The target is a DUF2922 domain-containing protein from Bacillaceae, possibly just one domain of it, and the binder is a nanobody (VHH).

Target sequence: MAKVLELNFQAQDGTANVSIRNPKEPIDPVQVKAAMEQIIAANVLYSTKGELTGVIGARIIDRNTQEIEL

Starting nanobody: QVQLQESGGGLVQPGGSLTLSCAASGYTESIINMGWFRQAPGKENEGVAAIRWRTGSTTYADSVKGRFTISRDNAKDTVYLRMNSLKPEDTAIYYCASLTDLGVDNYYDLYWGQGTQVTVSS

Residues are numbered sequentially along each chain, without an antibody numbering scheme. All structures and binding effects here are computed rather than measured, and may be mistaken.

The nanobody lays its CDR3 loop along a target strand, with Asn106, Tyr108 and Leu110 making backbone-to-backbone hydrogen bonds to target Asn17 and Ser19. On either side, binder Asp105 and Asp109 form salt bridges with target Lys49 and Arg21, respectively. CDR1, CDR2 and framework Phe37 meet the target loop around Val44, Leu45 and Tyr46, while framework Asn45 hydrogen-bonds to Gln38 in a target helix. Each variant edits the best nanobody so far, called the incumbent, and is compared with it.

What happens with arginine in place of Ile32 in CDR1, plus glutamate in place of Asp105 and proline in place of Asn106 in CDR3?

Result: The modelled interaction gets weaker. Arg32 gains hydrogen bonds to the backbone of target Tyr46 and Ser47, and Pro106 keeps the backbone bond to target Asn17. However, Glu105 rests against target Thr48 without the salt bridge to Lys49, and binder Asn33 shifts its hydrogen bond from target Tyr46 to Val44. Those disturbances may outweigh the gains, though no single edit can be blamed.

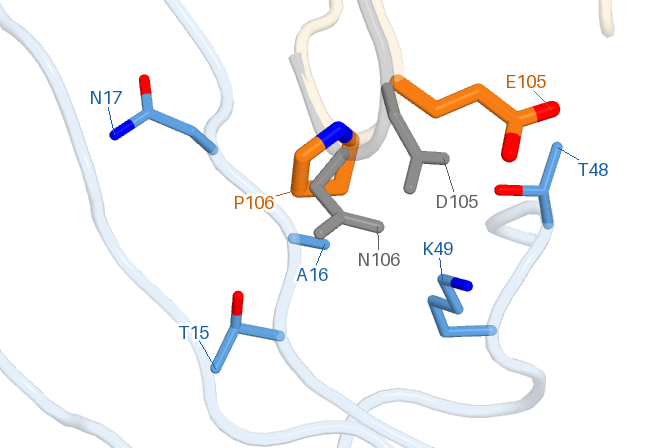
Proline in place of Asn106 and glutamate in place of Asp105 near target Thr15, Asn17, Thr48 and Lys49, with old side chains gray, new ones orange and target residues blue. Here and below, any dashes link polar atoms that lie close in one sampled model; the description keeps to bonds found in a majority of the models.

What about leucine in place of Ile32, with threonine in place of Leu102 and glycine in place of Asn106 in CDR3?

Result: The combination is expected to help and becomes the incumbent. Leu32 settles against target Thr48, which isoleucine only grazed, and framework Glu44 gains a hydrogen bond to target Gln38. Thr102 gives up a marginal contact with target Arg21. Gly106 sheds contacts with target Thr15 and Lys49 but keeps the backbone bond to Asn17. The credit belongs to the edits as a group.

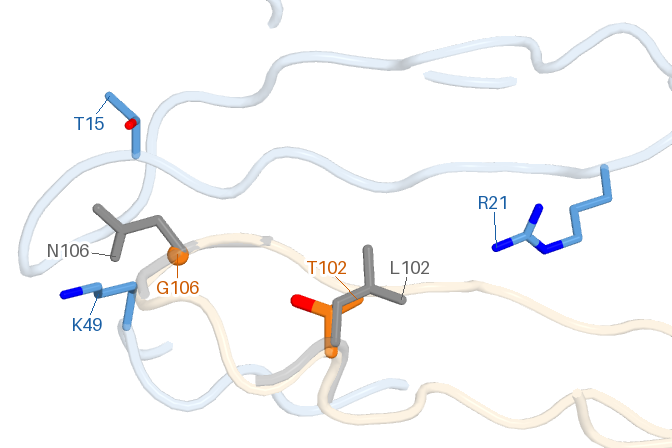
Glycine in place of Asn106 and threonine in place of Leu102, with target Thr15, Arg21 and Lys49.

How does glutamine in place of Leu110, in CDR3, fare?

Result: It is predicted to weaken binding greatly. The backbone bond to target Ser19 and contact with Val18 survive, but contact with Ile20 goes. A polar amide is probably a poor substitute for leucine against these hydrophobic side chains.

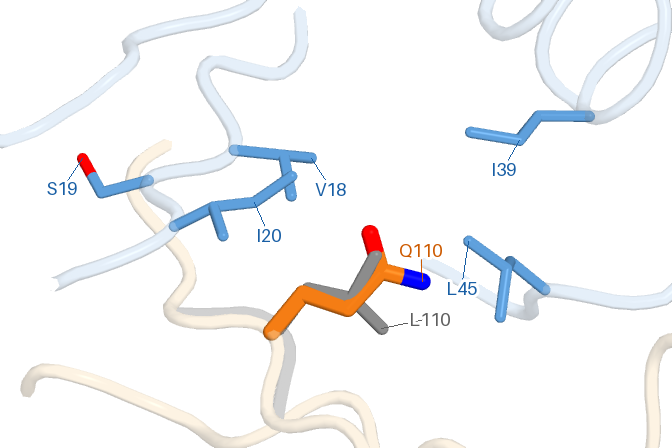
Glutamine in place of Leu110, with target Val18, Ser19 and Ile20.

What does histidine in place of Leu32 do?

Result: It is expected to hurt. Histidine trades leucine's packing against target Thr48 for a hydrogen bond to the backbone of Tyr46. Binder Asn33 also loses touch with target Leu45, as does binder Leu99 with target Ser47. The new bond apparently fails to repay the looser fit.

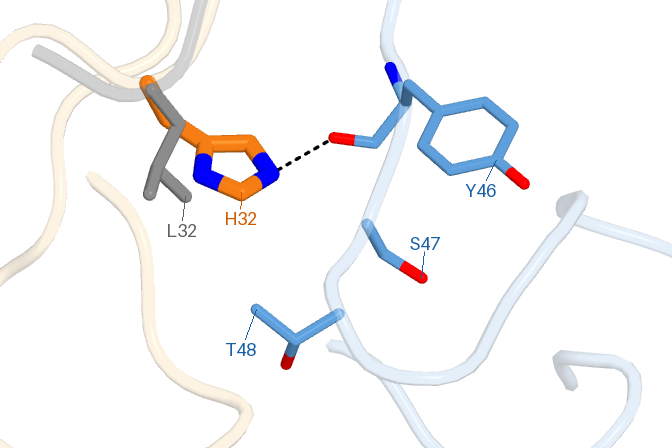
Histidine in place of Leu32, beside target Tyr46, Ser47 and Thr48.

And glycine in place of Leu32?

Result: The modelled interaction gets weaker. With no side chain, position 32 has no lasting contact with the target, and binder Asn33 and Leu99 change partners along the target loop. Leucine may help seat this whole region in a way that neither glycine nor histidine does.

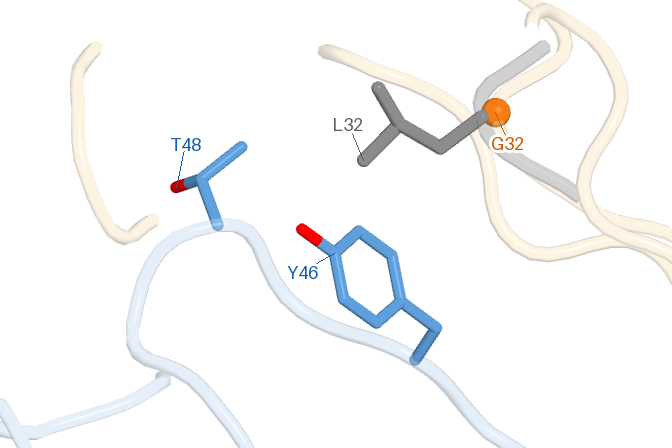
Glycine in place of Leu32, near target Tyr46 and Thr48.

What follows from threonine in place of Met34, in CDR1?

Result: This edit is predicted to strengthen binding and is carried forward. Neither residue makes steady contact with the target, so the effect is presumably indirect, perhaps through packing within the nanobody. Binder Leu110 now reaches target Leu45, and framework Trp112 meets target Ile20. Binder Asn45 takes over from Glu44 in hydrogen-bonding to target Gln38, while binder Leu32 slips off target Thr48.

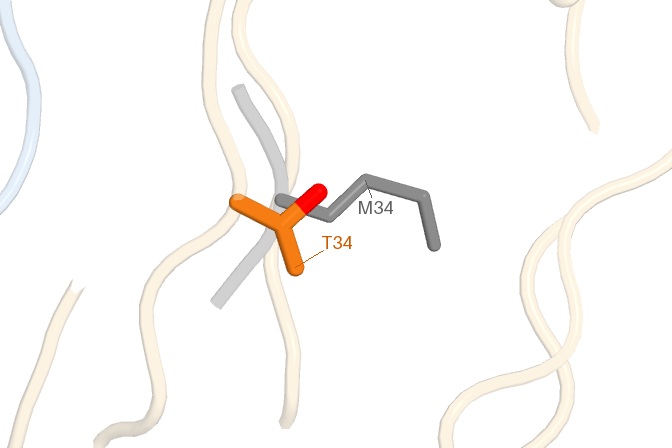
Threonine in place of Met34, with no target residue close enough to draw.

With Thr34 present, what is the effect of glutamine in place of Leu110?

Result: The modelled interaction again gets much weaker. Leucine touches target Val18, Ile20 and Leu45, whereas glutamine retains only Val18 and the backbone bond to Ser19. Binder Trp112 loses target Ile20 as well. The same outcome in both backgrounds suggests that this patch needs a nonpolar partner.

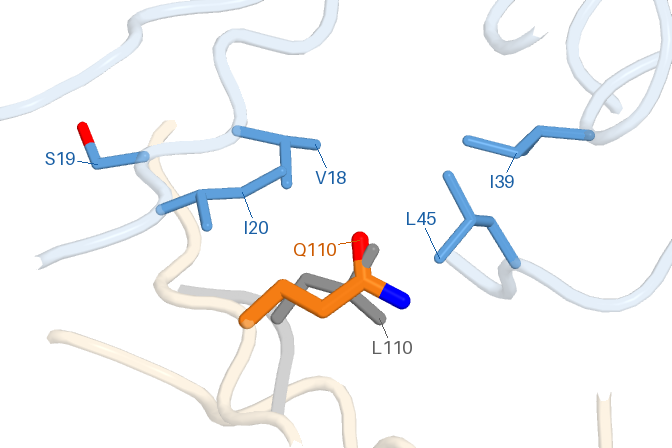
Glutamine in place of Leu110, with target Val18, Ile20 and Leu45.

Does serine in place of Asn33, in CDR1, change anything?

Result: Predicted binding is about the same, and the incumbent stays. Both small polar residues lie against target Tyr46 and hydrogen-bond to its backbone, so serine seems able to do the same job.

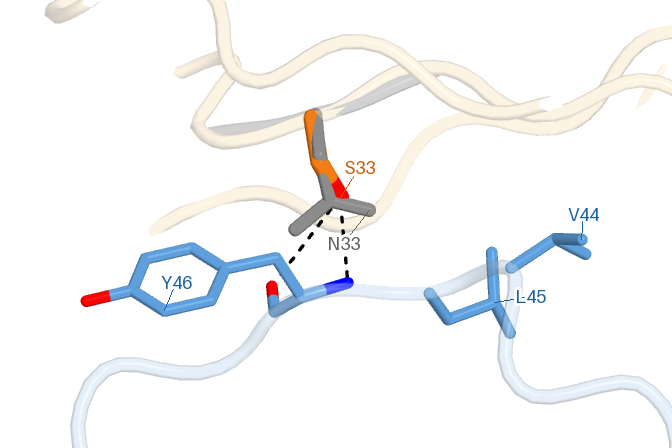
Serine in place of Asn33, beside target Val44, Leu45 and Tyr46.

What comes of serine in place of Tyr107, in CDR3?

Result: Little change in binding is expected, and tyrosine is kept. The ring lies against target Asn17, which serine only brushes. That packing appears to contribute little, even in the middle of the paired strand.

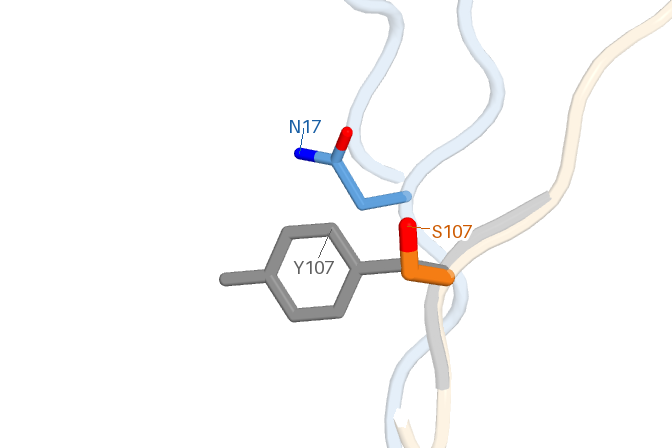
Serine in place of Tyr107, next to target Asn17.

One position along, what about arginine in place of Tyr108?

Result: It is expected to hurt badly. Tyrosine fits against target Ala16, Val18 and Ser47 and hydrogen-bonds to Thr48, while its backbone pairs with target Asn17 and Ser19. The arginine variant cannot be placed reliably, so its contacts are unknown. A flexible, charged chain probably cannot replace a ring that links the target's strand and loop.

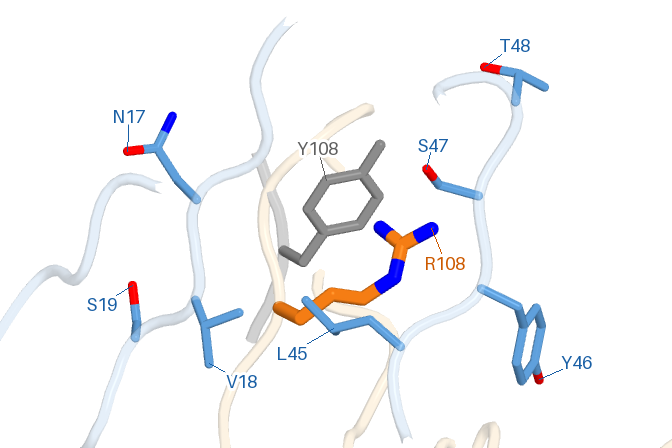
Arginine in place of Tyr108, with target Asn17, Val18, Ser19, Ser47 and Thr48.

How does the design respond to phenylalanine in place of Arg52, in CDR2?

Result: The modelled interaction gets stronger, making this variant the incumbent. Both side chains lie against target Tyr46, but binder Leu99 now touches it too. An uncharged aromatic ring plausibly offers that tyrosine a better matching surface than flexible arginine does.

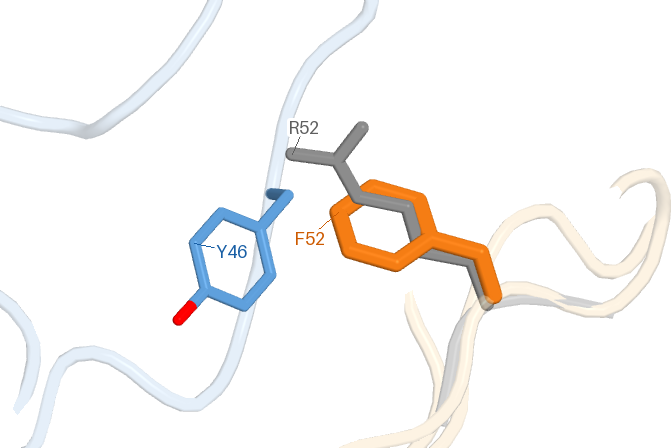
Phenylalanine in place of Arg52, beside target Tyr46.

What if leucine in place of Gly35, in CDR1, comes with serine in place of both Tyr108 and Asp109?

Result: Together they are predicted to weaken binding sharply. No dependable arrangement of the complex emerges. The serines remove the ring at 108 and the charge that pairs with target Arg21, while leucine adds bulk where glycine just grazes target Val44. Any of these could contribute.

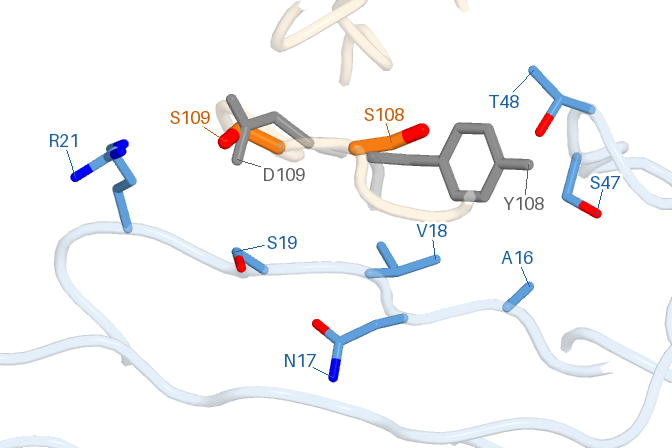
Serine in place of both Tyr108 and Asp109, with target Val18, Arg21 and Thr48.

What does serine in place of Ala50 do in CDR2?

Result: The modelled interaction is essentially unchanged, so alanine remains. Serine keeps contact with target Val44 but not Tyr46. Binder Thr59 loses a hydrogen bond to target Tyr46, and binder Leu110 parts from target Leu45, suggesting that these particular contacts can be spared.

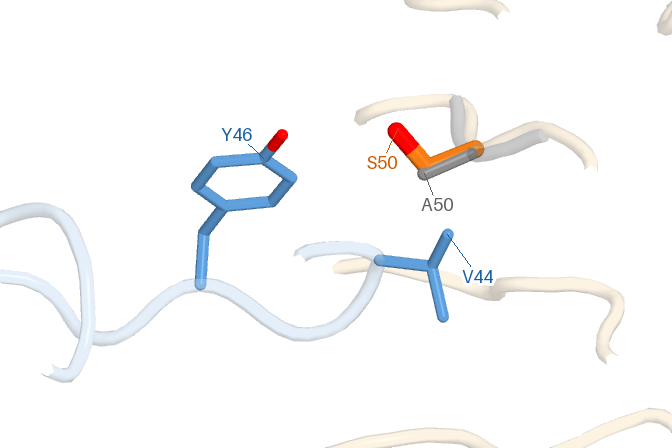
Serine in place of Ala50, near target Val44 and Tyr46.

How about tyrosine in place of Gly35?

Result: The edit is expected to hurt severely. Tyrosine presses against target Val44, which glycine hardly reaches, but the nanobody shifts and its Asn33 loses both packing and hydrogen bonding with target Tyr46. There is probably no room for a large ring in the original orientation.

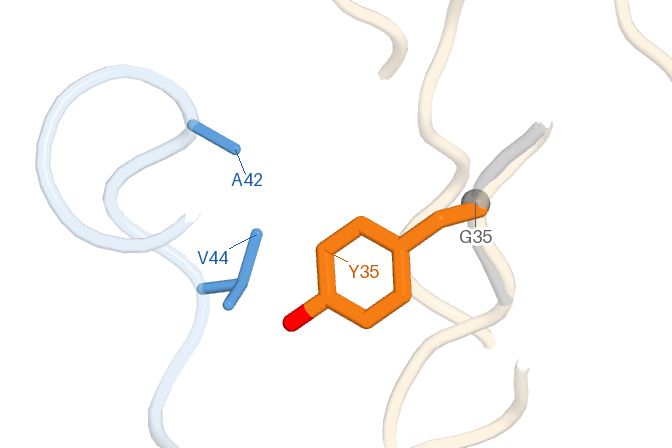
Tyrosine in place of Gly35 near target Ala42 and Val44, with the old binder overlaid on the new pose.

What happens with phenylalanine in place of Tyr107?

Result: Predicted binding holds about level, and the edit is not adopted. Either ring rests against target Asn17. The hydroxyl seems dispensable, in keeping with the tolerance for serine here.

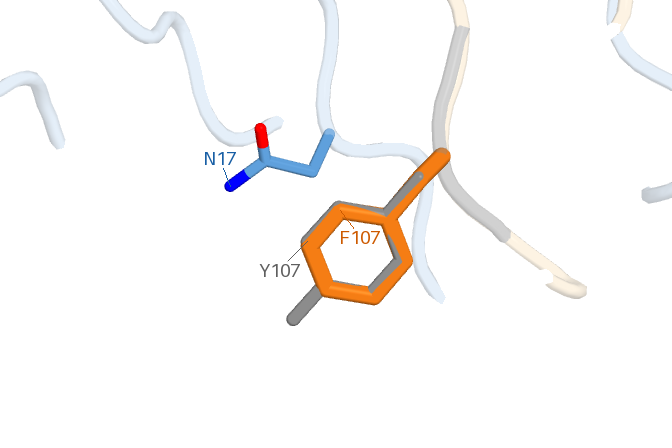
Phenylalanine in place of Tyr107, next to target Asn17.

What is the effect of aspartate in place of Gly106?

Result: It is expected to make little difference, and glycine stays. Asp106 keeps the backbone bond to target Asn17 and gains a salt bridge to Lys49, but binder Asp105 loses its own bridge to that lysine. One charge pair appears simply to replace another.

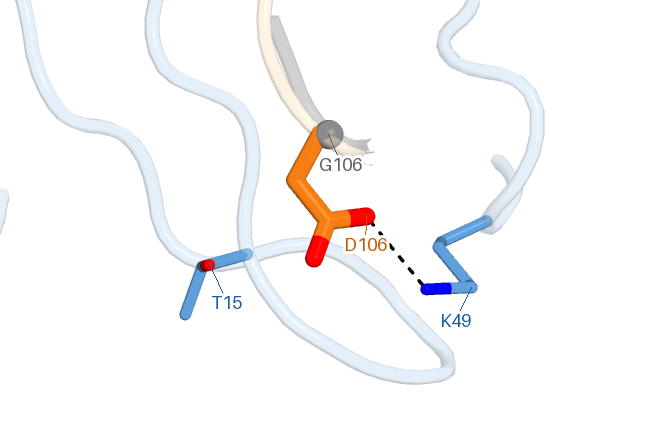
Aspartate in place of Gly106, with target Thr15 and Lys49.

And if aspartate in place of Gly106 is joined by tryptophan in place of Tyr108 and asparagine in place of Asp109?

Result: The modelled interaction gets far weaker. The placement is too uncertain to read new contacts. Since Asp106 alone is neutral, suspicion falls on the other edits: tryptophan is bulkier and lacks tyrosine's hydroxyl near target Thr48, and asparagine has no charge to offer target Arg21. Their effects cannot be separated.

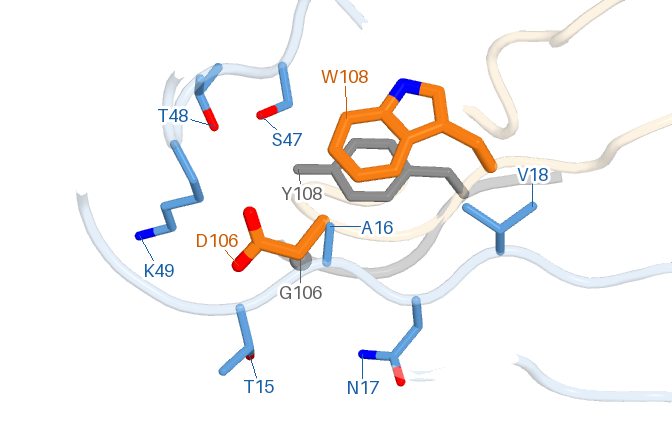
Tryptophan in place of Tyr108 and aspartate in place of Gly106, with target Val18, Thr48 and Lys49.

What comes of tyrosine in place of Phe52, tyrosine in place of Asp105 and asparagine in place of Leu110?

Result: This set is predicted to weaken binding greatly. The nanobody has no reliable position on the target. Asparagine at 110 resembles the unfavorable glutamine in offering an amide to a hydrophobic patch, but removing the charge facing target Lys49 or adding a hydroxyl beside target Tyr46 could also matter.

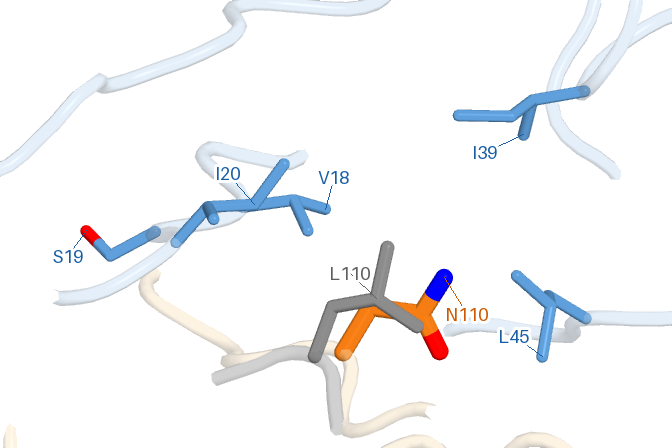
Asparagine in place of Leu110 near target Val18, Ile20 and Leu45, with the variant overlaid on the earlier design's pose.

How does proline in place of Asp109 fare?

Result: It is expected to hurt a great deal. The complex cannot be modelled with confidence. Proline cannot form aspartate's salt bridge to target Arg21, and its ring may also distort the backbone between binder Tyr108 and Leu110, which both pair with the target strand. Charge, shape or both could be responsible.

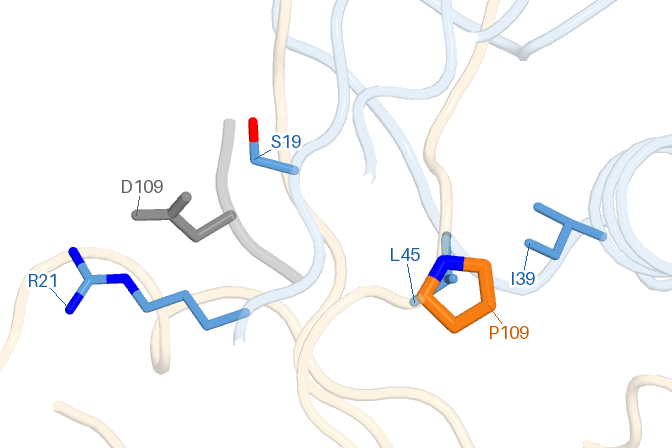
Proline in place of Asp109 near target Ser19 and Arg21, with the variant overlaid on the earlier design's pose.

The best design overall carries leucine in place of Ile32, threonine in place of Met34, phenylalanine in place of Arg52, threonine in place of Leu102 and glycine in place of Asn106. It is predicted to bind far better than the starting nanobody, and its interface is modelled with confidence.

Final nanobody: QVQLQESGGGLVQPGGSLTLSCAASGYTESILNTGWFRQAPGKENEGVAAIFWRTGSTTYADSVKGRFTISRDNAKDTVYLRMNSLKPEDTAIYYCASLTDTGVDGYYDLYWGQGTQVTVSS

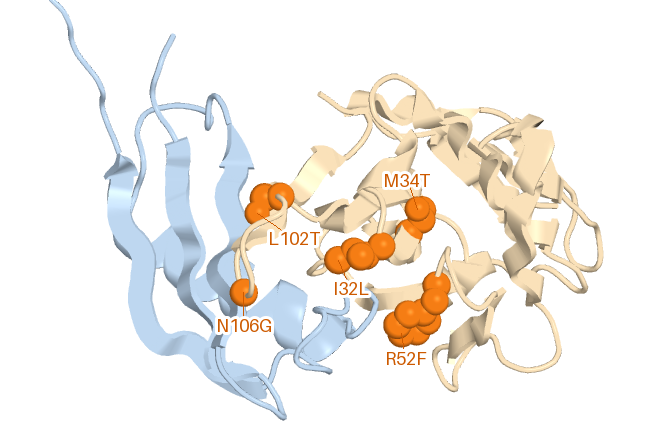
The whole final complex, with the target pale blue, the binder pale orange and side chains that differ from the start as orange spheres.

The predictions favor a binder whose CDR3 pairs its backbone with target Asn17 and Ser19. Within that stretch, they favor tyrosine at 108 to span the target's strand and loop, and leucine at 110 to cover target Val18, Ile20 and Leu45. Aspartates at 105 and 109 complement target Lys49 and Arg21, although no variant cleanly isolates the value of either charge.

Facing the target loop, the preferred binder has leucine at 32, which touches target Thr48 in the final model, a small polar residue at 33, and phenylalanine at 52 against target Tyr46. Threonine at 34 appears to help indirectly. There is some freedom elsewhere in the binder: alanine or serine at 50, glycine or aspartate at 106, and tyrosine, phenylalanine or serine at 107.

The predictions argue against polar amides at binder position 110, replacing Tyr108, proline at 109, bulk at 35, and histidine or glycine at 32. A new hydrogen bond or salt bridge should be weighed against the contacts it displaces.